Engineer: The target is a periplasmic protein from Helicobacter.

Target sequence: MKKNSTIWLNILVAFALTPYANTQPLKFTVLLTHSTFFKPGQLRIVSENNFPVIITNIILNGGSSCQLPNDFEALGEEMKGARKDIDANTEAQDTEEDYHRFRGLVDLYQQGVLEHQQHLLRLQQTYQTLQTNHAQNNRIQFWRPLKTWQAFETPNPCKPTQLRSITIETLKNGATTYDLNFR

Starting minibinder sequence: SAIDILFDAADDLKNPSPEDQAIADEAKEVLEEIREDIESGSGAMSVMEISDTLRRIVFFIREIFRKQ

Predicted starting complex, target first:
Amino acid sequence: MKKNSTIWLNILVAFALTPYANTQPLKFTVLLTHSTFFKPGQLRIVSENNFPVIITNIILNGGSSCQLPNDFEALGEEMKGARKDIDANTEAQDTEEDYHRFRGLVDLYQQGVLEHQQHLLRLQQTYQTLQTNHAQNNRIQFWRPLKTWQAFETPNPCKPTQLRSITIETLKNGATTYDLNFR
Amino acid sequence: SAIDILFDAADDLKNPSPEDQAIADEAKEVLEEIREDIESGSGAMSVMEISDTLRRIVFFIREIFRKQ
């Protein structure tokens, strides 16, 4: 196993110095995990603020590369993924019914089809809710409420070694930027 | 259970390459993590995360058996 051993690459981010704002400084912990064969790498943001925040934007590398999808783009990709997963489980079910090597897995594949179909229906309902919220929130297309110690986690669009900065913008509490050390 | 079946299959490879053995070792580790999450009731993994992960492990196991 080359560079994908059990060692996780973590990037420790120092607290950003806020300007002379009259509000409490924003505090987040930002963690990156390396992709493995079965687990995609994640970007994880934990709120260390002693008040609730709503993240309204996350800007990677000053906007120059490897950006997070907005809520509509993420939903669209998730719906495409669900349709692919239905097809993959259907194909796997048909294969095992013919060969019987893992006969107990036929039920897993059938459950996978049903669960992804239900998931796709829930995604359609989520789309309607997102449209309503977006119209009410003046077209803000990224909406992540976090209480103290709650985390937002998403697939990391950047290699951990290529992420140079992250800016977290909030609805009412300003923004902070973490400059990641070169590694 | 499906987790037990997959764990046993990943553990029962015949003469795997070093690369395939390393992937099988990760599959077993991930299956243990899923089992612990389910048994503890922690809810750290969603049903969809568990389903997607198990399907990827199944695909790997099928590919290895095709080579043997």
């Amino acid at each position: 196993m080359k560079k994908n051993s059990t060692i996780w690459l973590n990037i420790l981010v120092a607290f950003a110095l806020t300007p002379y704002a009259n509000t409490q400084p924003l505090k987040f912990t930002v963690l990156l995990t390396h992709s493995t064969f079965f687990k995609p790498g994640q970007l994880r943001i934990v709120s260390e603020n002693n008040f609730p925040v709503i993240i309204t934007n996350i800007i990677l590398n000053g906007g120059s590369s490897c950006q997070l999808p907005n809520d509509f783009e993420a939903l669209g990709e998730e719906m495409k993924g669900a349709r692919k997963d239905i097809d993959a489980n259907t194909e796997a079910q048909d294969t095992e019914e013919d060969y019987h090597r893992f006969r107990g897995l036929v039920d897993l594949y059938q459950q996978g089809v049903l669960e992804h179909q239900q998931h796709l229906l829930r995604l359609q309902q989520t789309y309607q809710t997102l449209q309503t919220n977006h119209a009410q929130n003046n077209r803000i297309q990224f909406w992540r409420p976090l209480k103290t110690w709650q985390a937002f986690e998403t697939p990391n669009p950047c290699k951990p070694t290529q992420l140079r900065s992250i800016t977290i913008e909030t609805l009412k509490n300003g923004a902070t930027t973490y400059d990641l050390n070169f590694r | 259970s499906a987790i037990d079946i997959l764990f046993d299959a990943a553990d029962d490879l015949k003469n795997p390459s070093p690369e395939d053995q390393a992937i099988a070792d990760e599959a077993k580790e991930v299956l243990e993590e899923i089992r612990e999450d389910i048994e503890s009731g922690s809810g750290a993994m969603s049903v969809m995360e568990i389903s997607d992960t198990l399907r990827r492990i199944v695909f790997f196991i099928r590919e290895i058996f095709r080579k043997q």

Analyst: All structures here, and all effects on binding, are computed rather than measured.

Engineer: Binder residue A22, in helix 2, has no lasting contact with the target, while I57, in helix 3, rests against target F38. Does A22G+I57G make this a better binder in the predictions?

Analyst: No, a far worse one, and the starting design remains the incumbent. The variant cannot be placed reliably on the target. Glycine removes the side chain that meets F38 and tends to loosen helices, so either replacement could contribute.

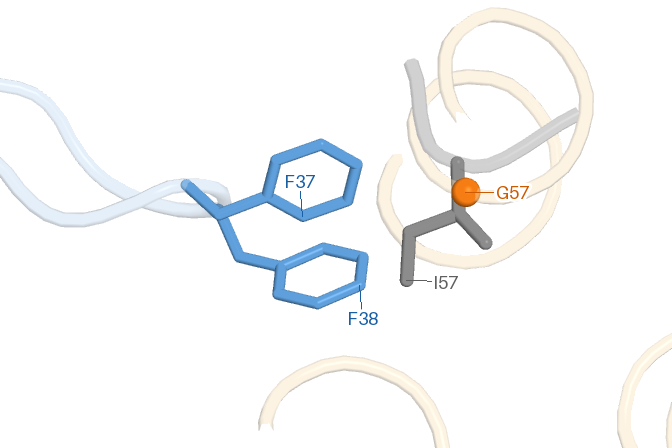
The I57G site beside target F37 and F38, with the old side chain in gray, the new residue in orange and target residues in blue. Dashes in these pictures mark polar contacts in a single prediction; some don't hold up in repeat predictions, and the text doesn't count them.

Engineer: E26, in binder helix 2, lies against target T36, F37 and F38, hydrogen bonding to T36 and to the backbone of both phenylalanines. Is E26I harmful or helpful?

Analyst: Harmful, apparently: predicted binding falls, and no dependable bound arrangement emerges. An isoleucine side chain cannot accept hydrogen bonds, so the binder probably loses an anchor on this loop.

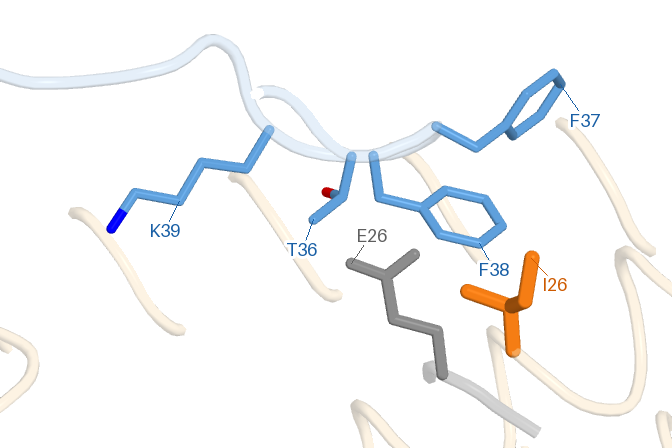
E26I with target T36, F37, F38 and K39.

Engineer: R56, in binder helix 3, leans on target F38. Would you tag the R56Q variant as better, worse or a tie?

Analyst: A predicted tie, so the incumbent stays. Q56 still meets F38, suggesting that this contact needs no positive charge. Binder A2 also reaches target G104, and binder S51 and D52 hydrogen bond to target N89, with no net benefit.

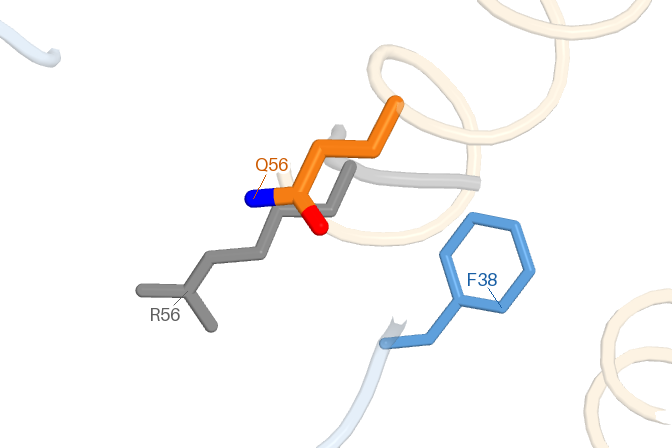
R56Q beside target F38.

Engineer: D52, in the same helix, hydrogen bonds to target H116 but sits near another negative charge, target D85. Would you keep the D52H variant or drop it?

Analyst: Drop it; predicted binding suffers badly, and the binder's position becomes uncertain. Aspartate's pairing with H116 may matter more than any repulsion from D85, and the bulkier histidine may be unable to reproduce it.

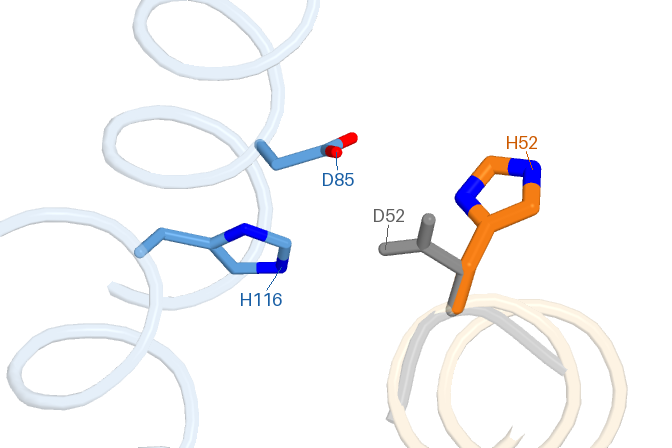
D52H with target D85 and H116, the variant overlaid on the earlier design's pose.

Engineer: M48, early in binder helix 3, nestles against target H116 and H119. Is it true that M48E would leave modelled binding unaffected?

Analyst: No, binding is predicted to drop steeply, with no trustworthy fit to the target. Methionine offers a flexible, nonpolar surface to the histidine rings, whereas glutamate probably pays a high price for shedding water there.

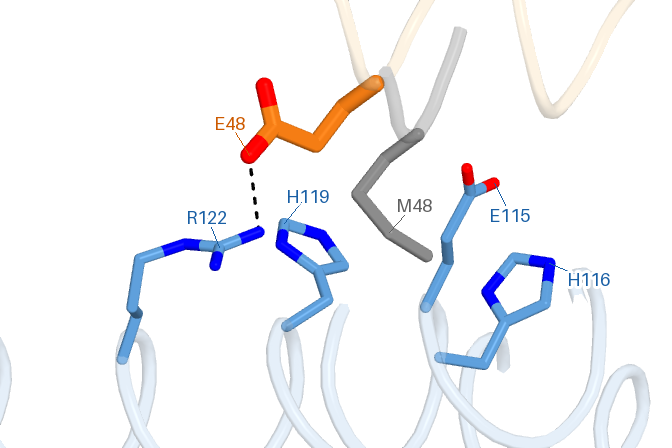
M48E among target E115, H116, H119 and R122.

Engineer: The incumbent still has A22, without a stable target contact, and R56, against target F38. What would you expect from A22V+R56W?

Analyst: Expect weaker binding, likely, so neither is kept. V22 finds no steady partner, W56 still touches F38, and binder R55 loses its contact with target A88. Valine suits helices less than alanine does, and tryptophan's bulk may disturb its neighbours, but the two effects cannot be separated.

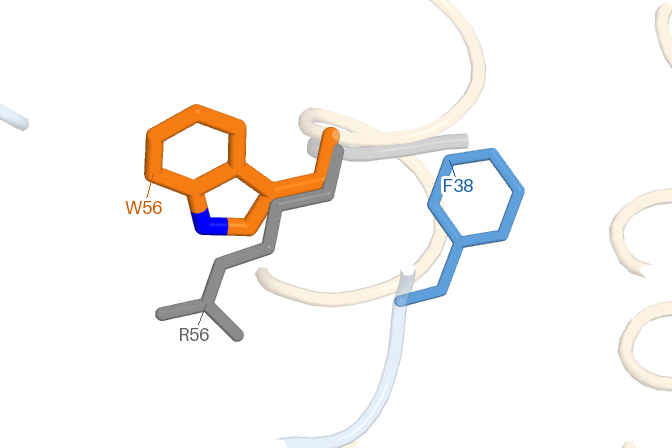
R56W next to target F38.

Engineer: L54, in binder helix 3, contacts target L108, and binder A22 again has no regular partner. Does A22E+L54Q make this a better binder, as modelled?

Analyst: No, it is predicted to be about the same, and the incumbent stands. E22 makes no steady contact, and Q54 still lies against L108. Binder R55 leaves target D85 and A88 to rest on L108 and hydrogen bond to its backbone, while binder E49 comes near the like charge of target E153. These gains and losses may offset each other.

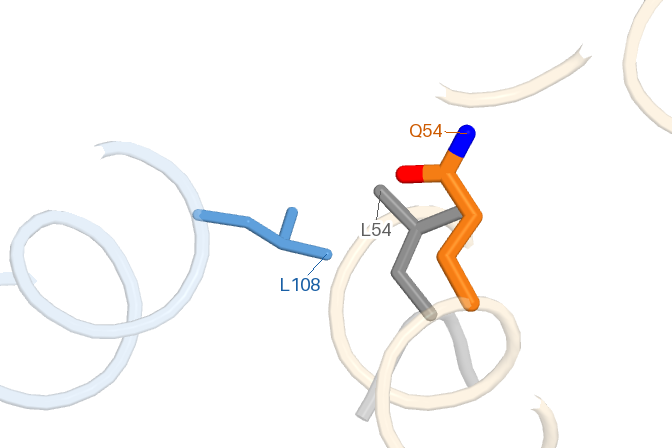
L54Q beside target L108.

Engineer: Binder E29, in helix 2, has no consistent target contact, while R62, in helix 3, hydrogen bonds to target T95. Is E29R+R62K harmful or helpful?

Analyst: Harmful, according to the prediction, which yields no convincing bound arrangement. Lysine lacks some of arginine's reach and hydrogen bonding capacity, and reversing the charge at 29 could unsettle helix 2. Neither can be blamed individually.

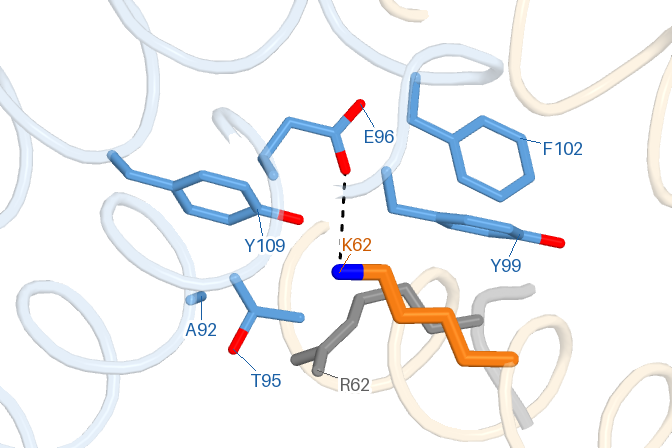
R62K with target A92, T95, E96, Y99, F102 and Y109.

Engineer: T53, in binder helix 3, has no persistent contact with the target. Is the T53K variant better, worse or a tie?

Analyst: Better in predicted binding, and it becomes the incumbent. K53 only grazes target F38. Elsewhere, binder V30 meets F38, binder I50 meets target L108, and the backbone of binder M48 hydrogen bonds to target E115. Binder L6, I23 and E26 lose packing against target L105, F38 and F37, respectively. The benefit may come from this resettling, since lysine's own contact explains little.

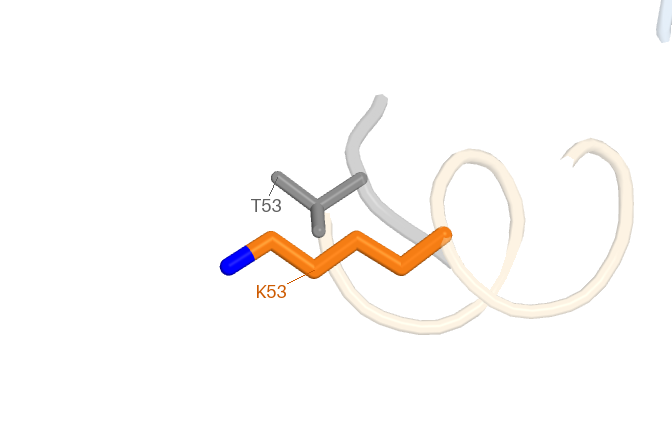
T53K, with no target residue close enough to be drawn.

Engineer: In this incumbent, A27 of helix 2 sits against target F38. Would you keep or drop the A27W variant?

Analyst: Drop it; computed binding suffers greatly. W27 still meets F38, binder K53 settles against that residue, and binder R56 hydrogen bonds to its backbone. Binder E26 also regains packing with target F37. These added contacts do not explain the loss, though a large ring may strain a space suited to alanine.

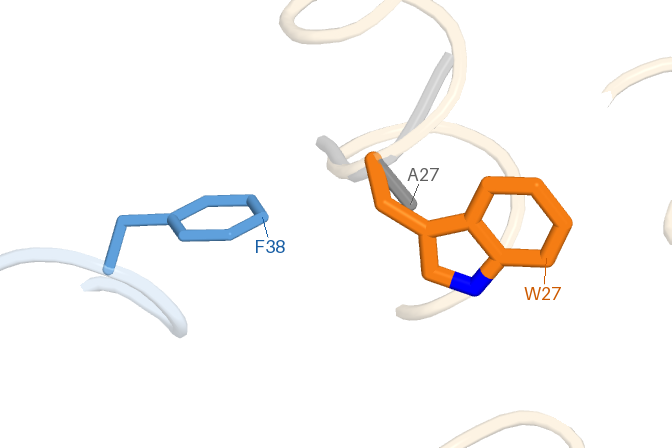
A27W beside target F38.

Engineer: V47, near the start of binder helix 3, touches target Q111 and E115. Is it true that V47P would leave predicted binding unaffected?

Analyst: No, it is expected to drop, so valine stays. P47 only brushes E115, and the binder shifts. Binder I5 gains contact with target G104 and L105, and binder L6 with L105, which binder A2 leaves. The bond from binder M48 to E115 disappears, as does the contact of binder I50 with target L108. Proline's rigid backbone may reshape this end of the helix.

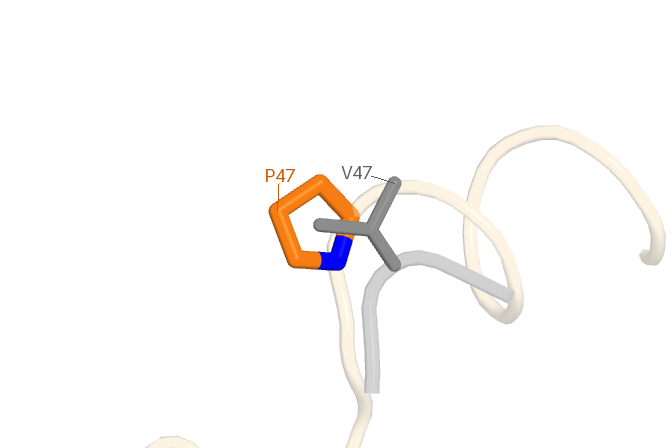
V47P with the old binder overlaid on the new pose and no target residue near enough to be drawn.

Engineer: Binder E26 now hydrogen bonds to target T36 and the F37 backbone, and rests against F38. What would you expect from E26S?

Analyst: Expect weaker binding, likely. S26 keeps the F38 contact but neither hydrogen bond. Serine is polar yet probably too short, which together with E26I suggests that this site needs both glutamate's reach and its hydrogen bond acceptors.

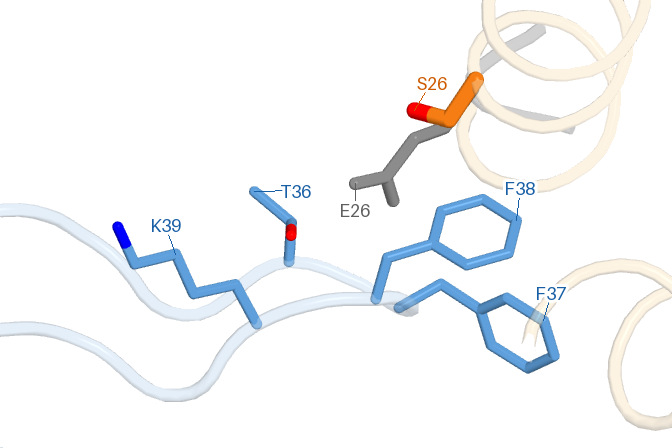
E26S with target T36, F37, F38 and K39.

Engineer: In binder helix 3, V58 contacts target F102 and F60 contacts target F37. Does V58S+F60A make for a better predicted binder?

Analyst: Yes, it does, and both replacements join T53K in the incumbent. The binder shifts, with S58 touching and hydrogen bonding to target Y109, and A60 meeting target F38. Binder I5 trades target F102 for G104 and L105, binder L6 gains L105 as A2 loses it, and binder V47 leaves target Q111. Smaller side chains may let the helix seat differently and give the tyrosine a polar partner, but the credit belongs to the pair.

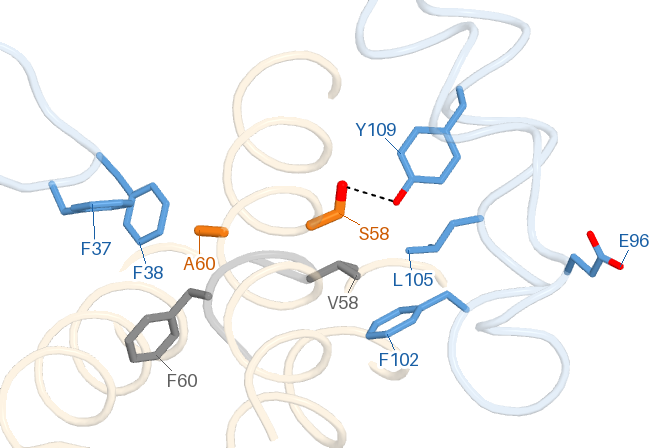
V58S+F60A with target F37, F38, E96, F102, L105 and Y109.

Engineer: A2, in binder helix 1, now makes only glancing contact with target L105. Is A2Y harmful or helpful?

Analyst: Very harmful, apparently: predicted binding is far weaker, and the variant has no reliable placement. There may be too little room for tyrosine beside this target helix, so alanine stays.

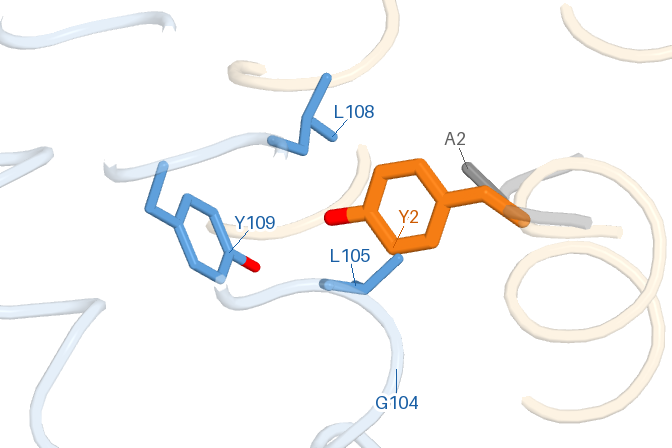
A2Y with target G104, L105, L108 and Y109, the variant overlaid on the earlier design's pose.

Engineer: S51, in binder helix 3, just skims target L108 and Q111. How would you tag the S51R variant: better, worse or tie?

Analyst: Better, by prediction, making it the incumbent. R51 lies along L108 and forms a salt bridge with target E115. Arginine plausibly suits the site because its long stem covers the leucine while its charged tip reaches the glutamate. Binder R62 gains a salt bridge with target E91 and gives up hydrogen bonds to target Y109 and the A92 backbone, while binder F59 loses contact with A92.

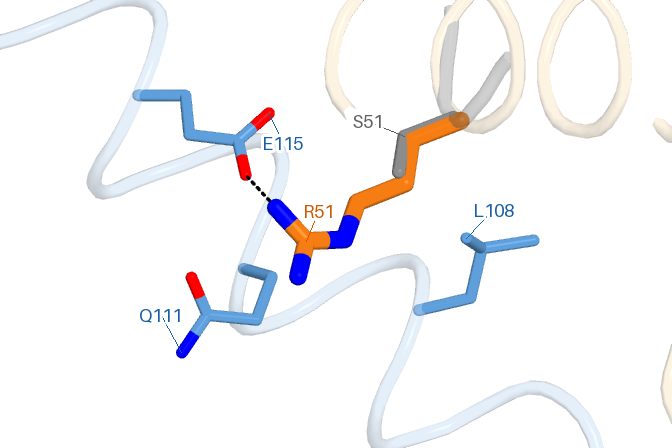
S51R with target L108, Q111 and E115.

Engineer: Which variant ranks highest overall?

Analyst: The one carrying S51R+T53K+V58S+F60A. Its predicted binding is far better than the starting design's, and its interface is modelled with confidence.

Its sequence: SAIDILFDAADDLKNPSPEDQAIADEAKEVLEEIREDIESGSGAMSVMEIRDKLRRISFAIREIFRKQ

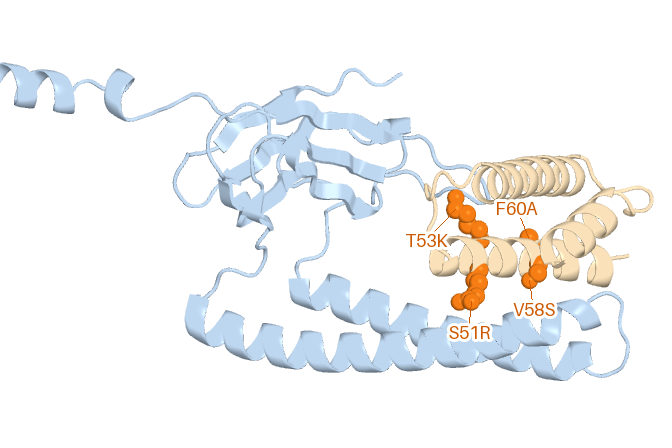
The whole final complex, with the target in pale blue, the binder in pale orange and the side chains that differ from the start as orange spheres.

Engineer: What does this target want from a binder?

Analyst: The predictions favor nonpolar cover for two patches. Binder I23, A27, I57 and A60 gather around the target's F37 and F38 loop, which binder E26 holds through hydrogen bonds. Binder I5, L6, A9, I61 and F65 cover the patch around target F102 and L105.

Along helix 3, they favor methionine at 48, arginine at 51 joining R55 against target L108 and E115, and aspartate at 52 for target H116. Lysine is favored at 53, perhaps indirectly, as is the combination of serine at 58, facing target Y109, with alanine at 60. Further salt bridges link binder D12 to target R101, binder E33 to target K39, and binder R62 to target E91 and E96.

The predictions argue against large aromatics at binder positions 2 and 27, proline at 47, glutamate at 48, histidine at 52, and side chains at 26 that cannot hydrogen bond to the loop. They also disfavor A22G+I57G, A22V+R56W and E29R+R62K, each judged only as a pair.